Designing a minibinder against a HAD family phosphatase

How does a small protein grip a surface crowded with charges? This site mixes acidic and basic side chains with a few nonpolar ones, and any charge a binder covers needs compensation for the water it loses. Our target is a HAD family phosphatase from unclassified Candidatus Omnitrophota.

Here is the target: MKKKYGVIVFDLGNTLIRFDHNIAARKIATLFRYDSKKIYDLFFDSEITREFEKGMISAGEFYKSITHLLRIKIPYNDFVSIWNDIFWEDEKACRIARKLKKRYKLFLLSNINRLHFEHIREKFDIIKIFDELIPSFMIGAVKPDKRIFADMVKRSSGDKAQLLYIDDREDLIKEAIAFGIDSIRYEGADKLRKILEDKGVL

Here is the 73-residue starting binder: SAFDFFFFSEEDLRELIRVLRRLIAAYKRRERNNNGRSASSRDRSRDDRPFTEKDREQLKFLQERLREVLAAL

Modelled complex:
């Protein structure tokens, strides 16, 4: 029996684990009587969160910077609880990953900060099925930086042809393909299952 | 409010300055790239993500906060 791939690589956010930064933003906005949108804009797609995902600032630095910028006083553990409580599992996607684990090594490749990563590892059992976890904050680079893709390839014995990469972001898929890695854009569990069946992976 | 600065050590304030300066530099680089002033540049590491009104507001916000931290030190 011949398999084309030896390793299936999953993105985490909006592929296996859903998230919504508005949950944390609304809680902070309510506690301190702020405009929720202002907090959301600081929490999502900002340079501070990008530096945090690159591991260039610590959790303490992130906390101090956010509380300073917003002029709020909140204990660290309460802030972290609010920051972290924004995730839930995509059950259908996780079922596919569990089926694949029976036949393949699984890698997780994620743009993620230390606080979210530690929280997700503790809260969600799906993380335990993965043979390698590759979070951006530990690598010092975020997707689509070639360095994080190169690190992933090295962990698979240097063989790009053995990898199948699954991610919801089209721009990341294009960059992975340009790097020489077969890739599938995640557009929902039903579509992913059909694509994997057509490829003989499922 | 100076309330935040009175509760931070001098080391904490210096740490904030380093972080704020890095963030401001990142936003300014993106602003320059989007203005086309370096469009003929051969800089292969150029960050060309769109520079939006949100980004402009964030840059101004960070600059104001940096001035406050520097004044408190």
């Amino acid at each position: 029996m011949k398999k084309k791939y030896g390793v299936i690589v999953f993105d985490l956010g909006n592929t296996l684990i859903r998230f919504d930064h508005n949950i944390a933003a609304r809680k902070i906005a309510t506690l301190f009587r702020y405009d929720s949108k202002k907090i959301y804009d600081l929490f999502f797609d900002s340079e501070i969160t990008r530096e945090f995902e690159k591991g260039m600032i610590s959790a303490g630095e992130f906390y101090k910077s956010i509380t300073h910028l917003l002029r709020i006083k909140i204990p660290y553990n309460d802030f972290v609880s609010i920051w972290n409580d924004i995730f839930w599992e995509d059950e259908k996607a996780c079922r596919i990953a569990r089926k694949l684990k029976k036949r393949y090594k699984l890698f997780l490749l994620s743009n993620i900060n230390r606080l979210h990563f530690e929280h997700i590892r503790e809260k969600f059992d799906i993380i335990k099925i993965f043979d390698e976890l590759i979070p951006s904050f530990m690598i010092g680079a975020v997707k689509p930086d070639k360095r994080i893709f190169a690190d992933m390839v090295k962990r698979s014995s240097g063989d790009k042809a053995q990898l199948l990469y699954i991610d919801d972001r089209e721009d990341l898929i294009k960059e992975a393909i340009a790097f020489g890695i077969d890739s599938i854009r995640y557009e929902g569990a039903d579509k992913l299952r059909k694509i994997l069946e057509d490829k003989g992976v499922l | 409010s100076a309330f935040d600065f009175f509760f931070f050590s001098e080391e904490d304030l210096r740490e904030l300055i380093r972080v704020l300066r890095r963030l401001i530099a990142a936003y300014k680089r993106r602003e320059r790239n989007n203005n086309g002033r370096s469009a003929s540049s051969r800089d292969r590491s150029r960050d060309d993500r769109p520079f939006t009104e949100k980004d402009r507001e964030q840059l101004k916000f960070l600059q104001e906060r940096l001035r406050e931290v520097l004044a408190a030190l």

Every structure and change in binding here is computed; none is measured. Each variant is built on the best design so far, the incumbent.

1. The V19I variant's predicted affinity decreases. In helix 1, valine rests against target I57 and E61; with isoleucine, the binder adopts another pose, and this residue meets target L31, D78 and I82. The original placement may be only narrowly preferred. We keep valine.

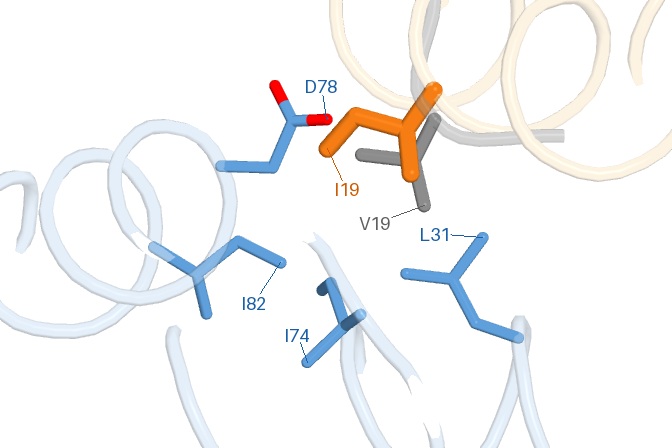
V19I with target L31, I74, D78 and I82, the old binder overlaid on the new pose (old side chain gray, new orange, target residues blue). These views use one predicted model apiece and draw its polar contacts as dashes; a bond that most other predictions lack is treated as absent in the text.

2. L20M/L23Q/R65H makes predicted binding weaker. In helix 1, M20 only grazes target L69, while Q23 makes hydrogen bonds to target E51 and the I48 backbone. In helix 3, H65 trades arginine's hydrogen bond to the target's L69 backbone for one to R71. The new bonds may not repay their cost in desolvation, but we cannot single out an edit, and all are dropped.

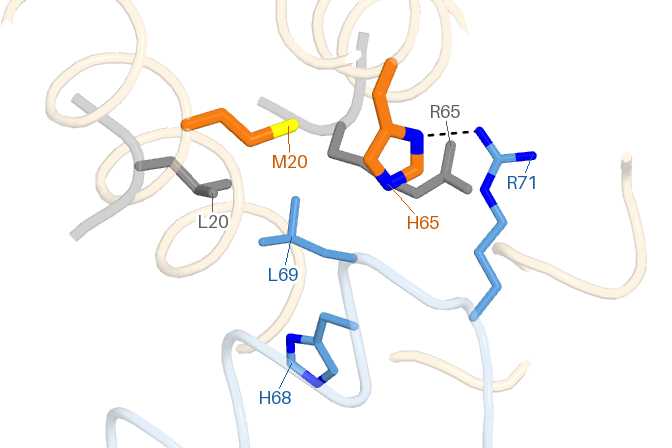
R65H and L20M beside target H68, L69 and R71.

3. After A2G/F3Y/F61L, computed affinity is higher. In the binder's opening loop, position 2 has no stable contact either way, while Y3 lies against target R71 as well as K73. In helix 3, L61 keeps target L69 but gives up K38. Tyrosine's broader contact may help, though it is not tested alone. This becomes the incumbent.

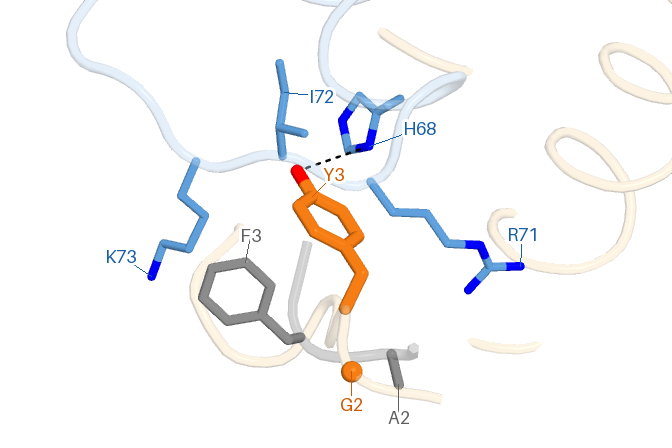
F3Y and A2G with target H68, R71, I72 and K73.

4. Modelled binding by F7D/E15M surpasses the incumbent's. Loop position 7 loses a glancing contact with target K73. In helix 1, E15 pairs with target K64 but sits near the negative E61; methionine packs against both. Relieving that repulsion plausibly outweighs losing the salt bridge, although the two edits share the result. Both carry forward.

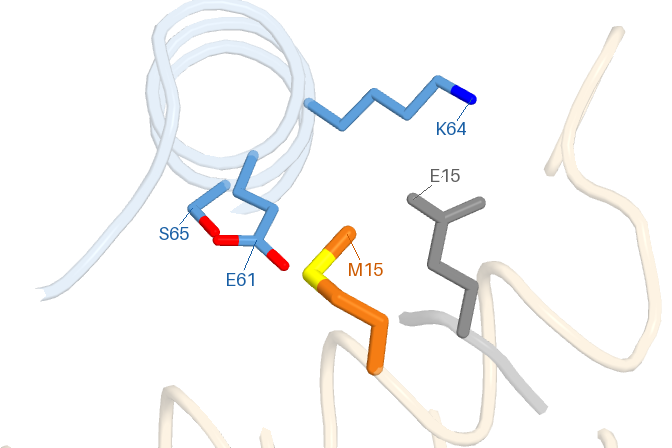
E15M beside target E61, K64 and S65.

5. The L20F variant's predicted affinity increases. Leucine in helix 1 scarcely reaches target H68 and L69, whereas phenylalanine settles against both and against S65. The larger ring probably fills space that leucine, like methionine earlier, leaves open. Binder Q58 also gains a hydrogen bond to the target's D45 backbone. We keep F20.

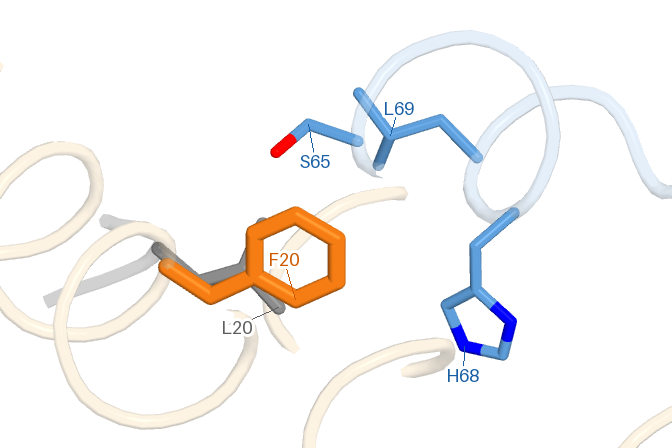
L20F with target S65, H68 and L69.

6. V19I/E68D makes essentially no difference to predicted binding. This time the pose holds, and I19 touches target E61 as well as I57. In helix 3, the shorter aspartate preserves the salt bridge to target R71. The chemistry changes little, and the incumbent stays.

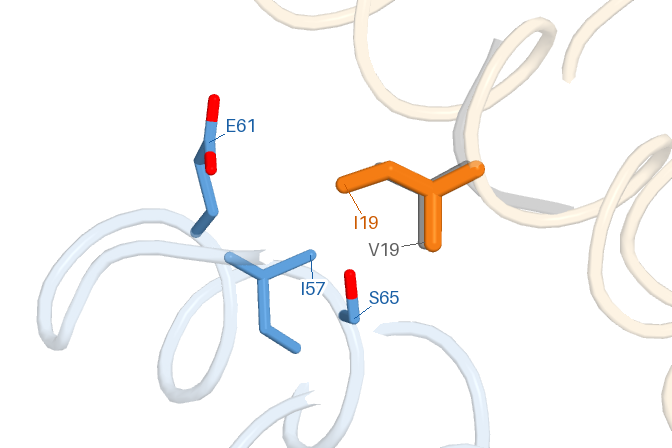
V19I beside target I57, E61 and S65.

7. After F6S/K54I/R65L, expected affinity is far lower. Loop position 6 loses only a faint touch on target K73. In helix 3, I54 loses lysine's salt bridge and backbone hydrogen bond with target D45, and L65 loses arginine's hydrogen bonds to the target backbone at H68 and L69. Hydrocarbon side chains cannot replace these bonds, which probably explains the combined loss. We discard the set.

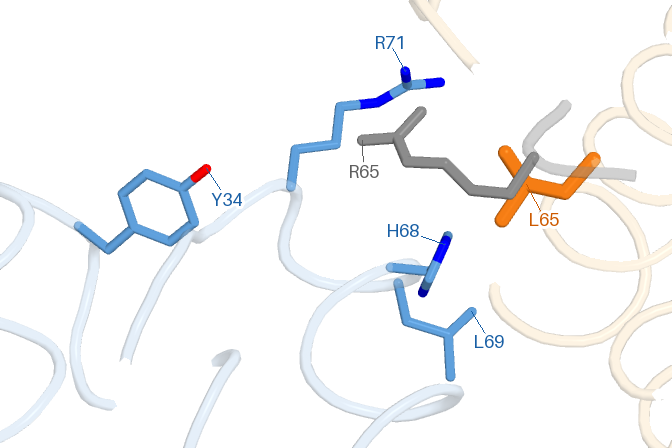
R65L with target Y34, H68, L69 and R71.

8. Predicted binding by F5Q/F20L/L23Q trails the incumbent's by a wide margin. Beforehand, loop residue F5 leans on target H68, F20 covers target S65, H68 and L69, and L23 meets target E47, I48 and E51. Afterward, the binder cannot be placed reliably, perhaps because so much nonpolar packing disappears at once. None of these edits survives.

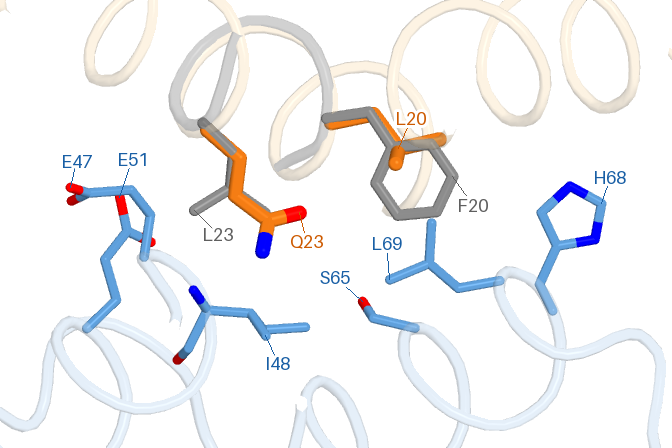
L23Q and F20L overlaid on the earlier pose, with target E47, I48, E51, S65, H68 and L69.

9. The F6Y/L23V/Q58N variant's computed affinity is maintained. Y6 makes no lasting contact, and V23 keeps target E47 and I48 while losing E51. In helix 3, N58 bonds to the target backbone at D41 instead of D45. Shorter side chains of similar character seem tolerated, but the incumbent remains.

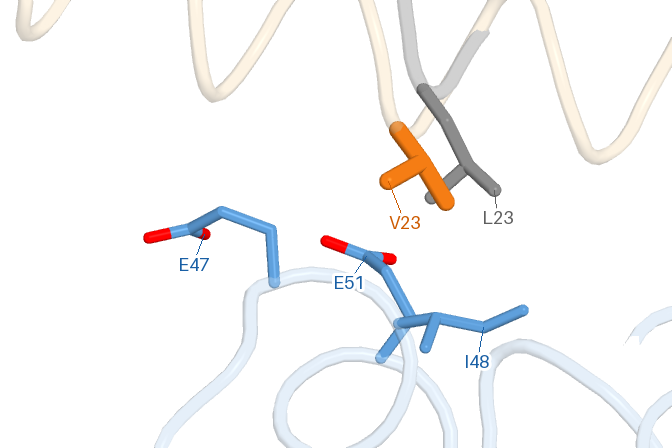
L23V beside target E47, I48 and E51.

10. F6N/F8Y/K54N leaves predicted binding about the same. In the opening loop, N6 has no regular partner, and Y8 only brushes target K64, T67 and H68, where phenylalanine packs on K64 and H68. N54 loses the salt bridge to target D45 but hydrogen-bonds to its side chain and backbone. Compared with isoleucine, this suggests that hydrogen bonding can suffice here. We keep the incumbent.

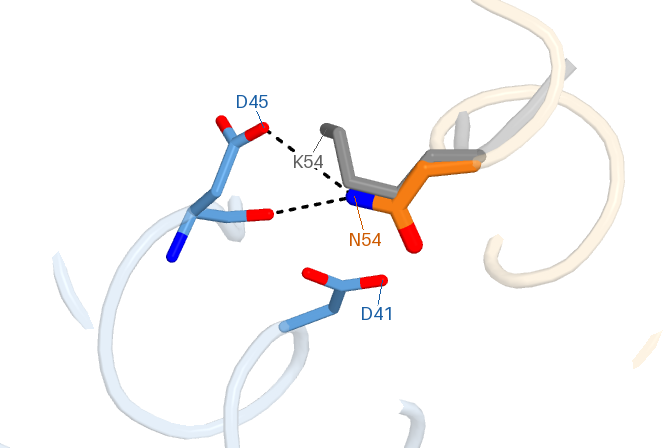
K54N with target D41 and D45.

11. After L62V, modelled affinity is about the same. Leucine in helix 3 rests on target L69, which the shorter valine hardly reaches. That contact apparently contributes little, and leucine stays.

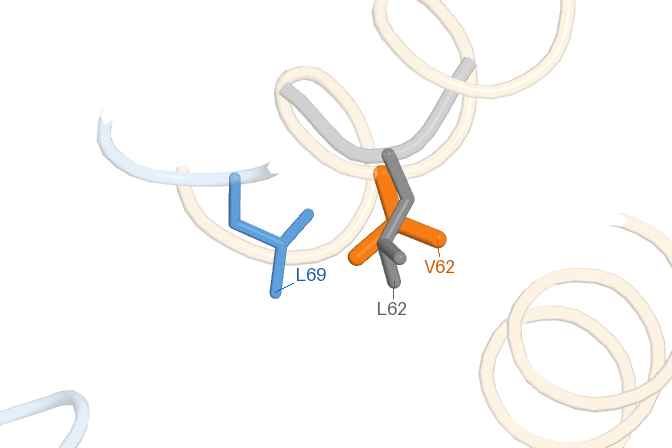
L62V beside target L69.

12. Predicted binding by F5L/S38A/E68D surpasses the incumbent's. L5 still lies against target H68, and loop position 38 has no stable contact before or after. D68 loses the salt bridge to target R71 and just skims H68. These contacts do not explain the gain. All three edits carry forward.

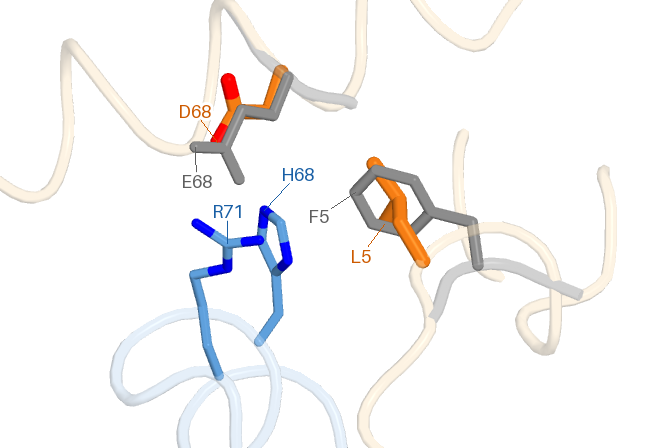
E68D and F5L with target H68 and R71.

13. The V19I/E31I/S40R variant's predicted affinity decreases sharply. In the incumbent, V19 touches target I57, while E31 in helix 1 and S40 in a loop have no persistent target partners. The variant has no dependable pose, so contacts cannot tell us which edit does the damage. We drop them all.

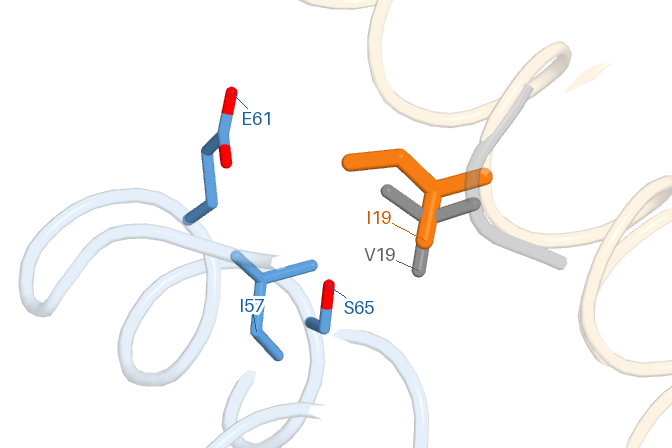
V19I overlaid on the earlier pose, with target I57, E61 and S65.

14. V19I/F51S makes computed binding much weaker. The pose shifts, taking position 19 from target I57 to L31, D78 and I82, as in variant 1. Loop position 51 has no steady target contact either way, though phenylalanine might support the binder's own fold. Isoleucine, tolerated in variant 6, seems a risk that depends on context. Neither edit is kept.

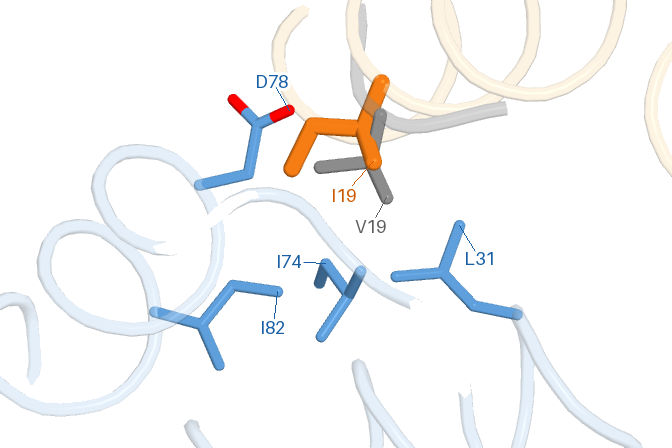
V19I with target L31, I74, D78 and I82, the old binder overlaid on the new pose.

15. After Y27T, predicted affinity is far lower. Tyrosine in helix 1 lies against target E47 and hydrogen-bonds to its backbone; with threonine, no reliable placement emerges. Threonine also has a hydroxyl, but presumably lacks the ring's reach and packing surface. Tyrosine stays.

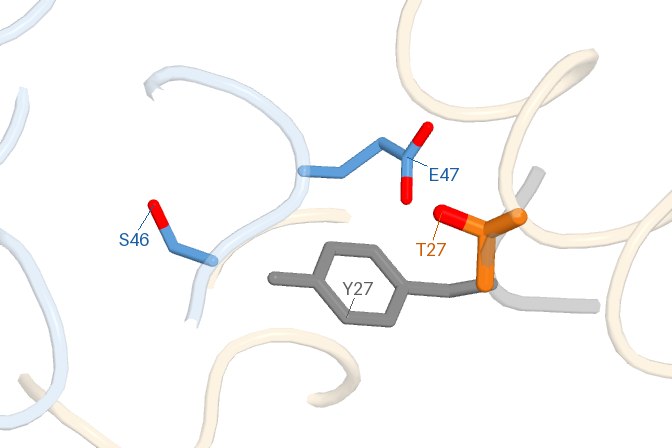
Y27T with target S46 and E47.

16. Expected binding by E53Q/L62V resembles the incumbent's. Position 53 in helix 3 has no regular target partner in either form, and V62 again draws back from target L69. This fits the earlier tolerance of valine, and the incumbent stands.

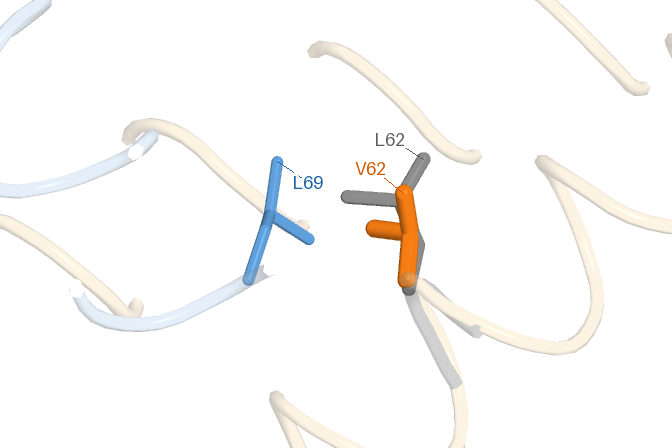
L62V next to target L69.

The best design overall is variant 12, carrying A2G/F3Y/F5L/F7D/E15M/L20F/S38A/F61L/E68D. It is predicted to bind far better than the start, with a confidently modelled interface.

Here is its sequence: SGYDLFDFSEEDLRMLIRVFRRLIAAYKRRERNNNGRAASSRDRSRDDRPFTEKDREQLKLLQERLRDVLAAL

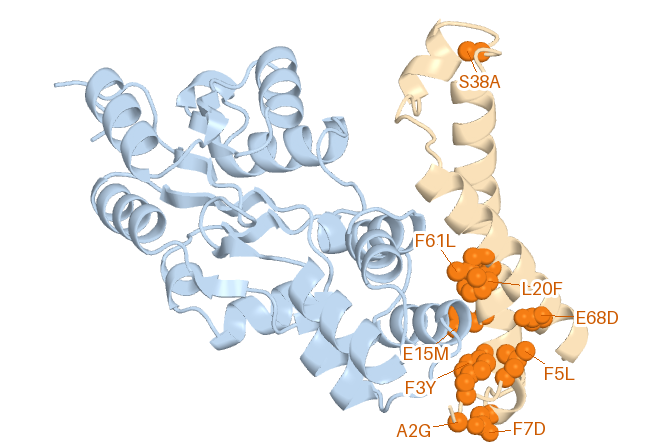
The final complex, with the target pale blue, the binder pale orange and side chains that differ from the start as orange spheres.

So what does this target want? The predictions favor nonpolar cover over target S65, H68 and L69, most clearly from phenylalanine at binder position 20, and a tyrosine at binder position 27 that reaches the target's E47 backbone. Single edits support both choices.

Grouped edits suggest the rest of the binder's needs: tyrosine at 3, uncharged methionine at 15 beside target E61, a nonpolar residue at 23, a hydrogen-bond donor at 54 for target D45, and arginine at 65 for the target backbone at H68 and L69. Binder position 62 accepts leucine or valine. The predictions favor keeping valine at 19, where isoleucine often accompanies a shifted or uncertain pose. They argue against shrinking the aromatic side chains at 20 and 27, and against replacing the donors at 54 and 65 together with hydrocarbon.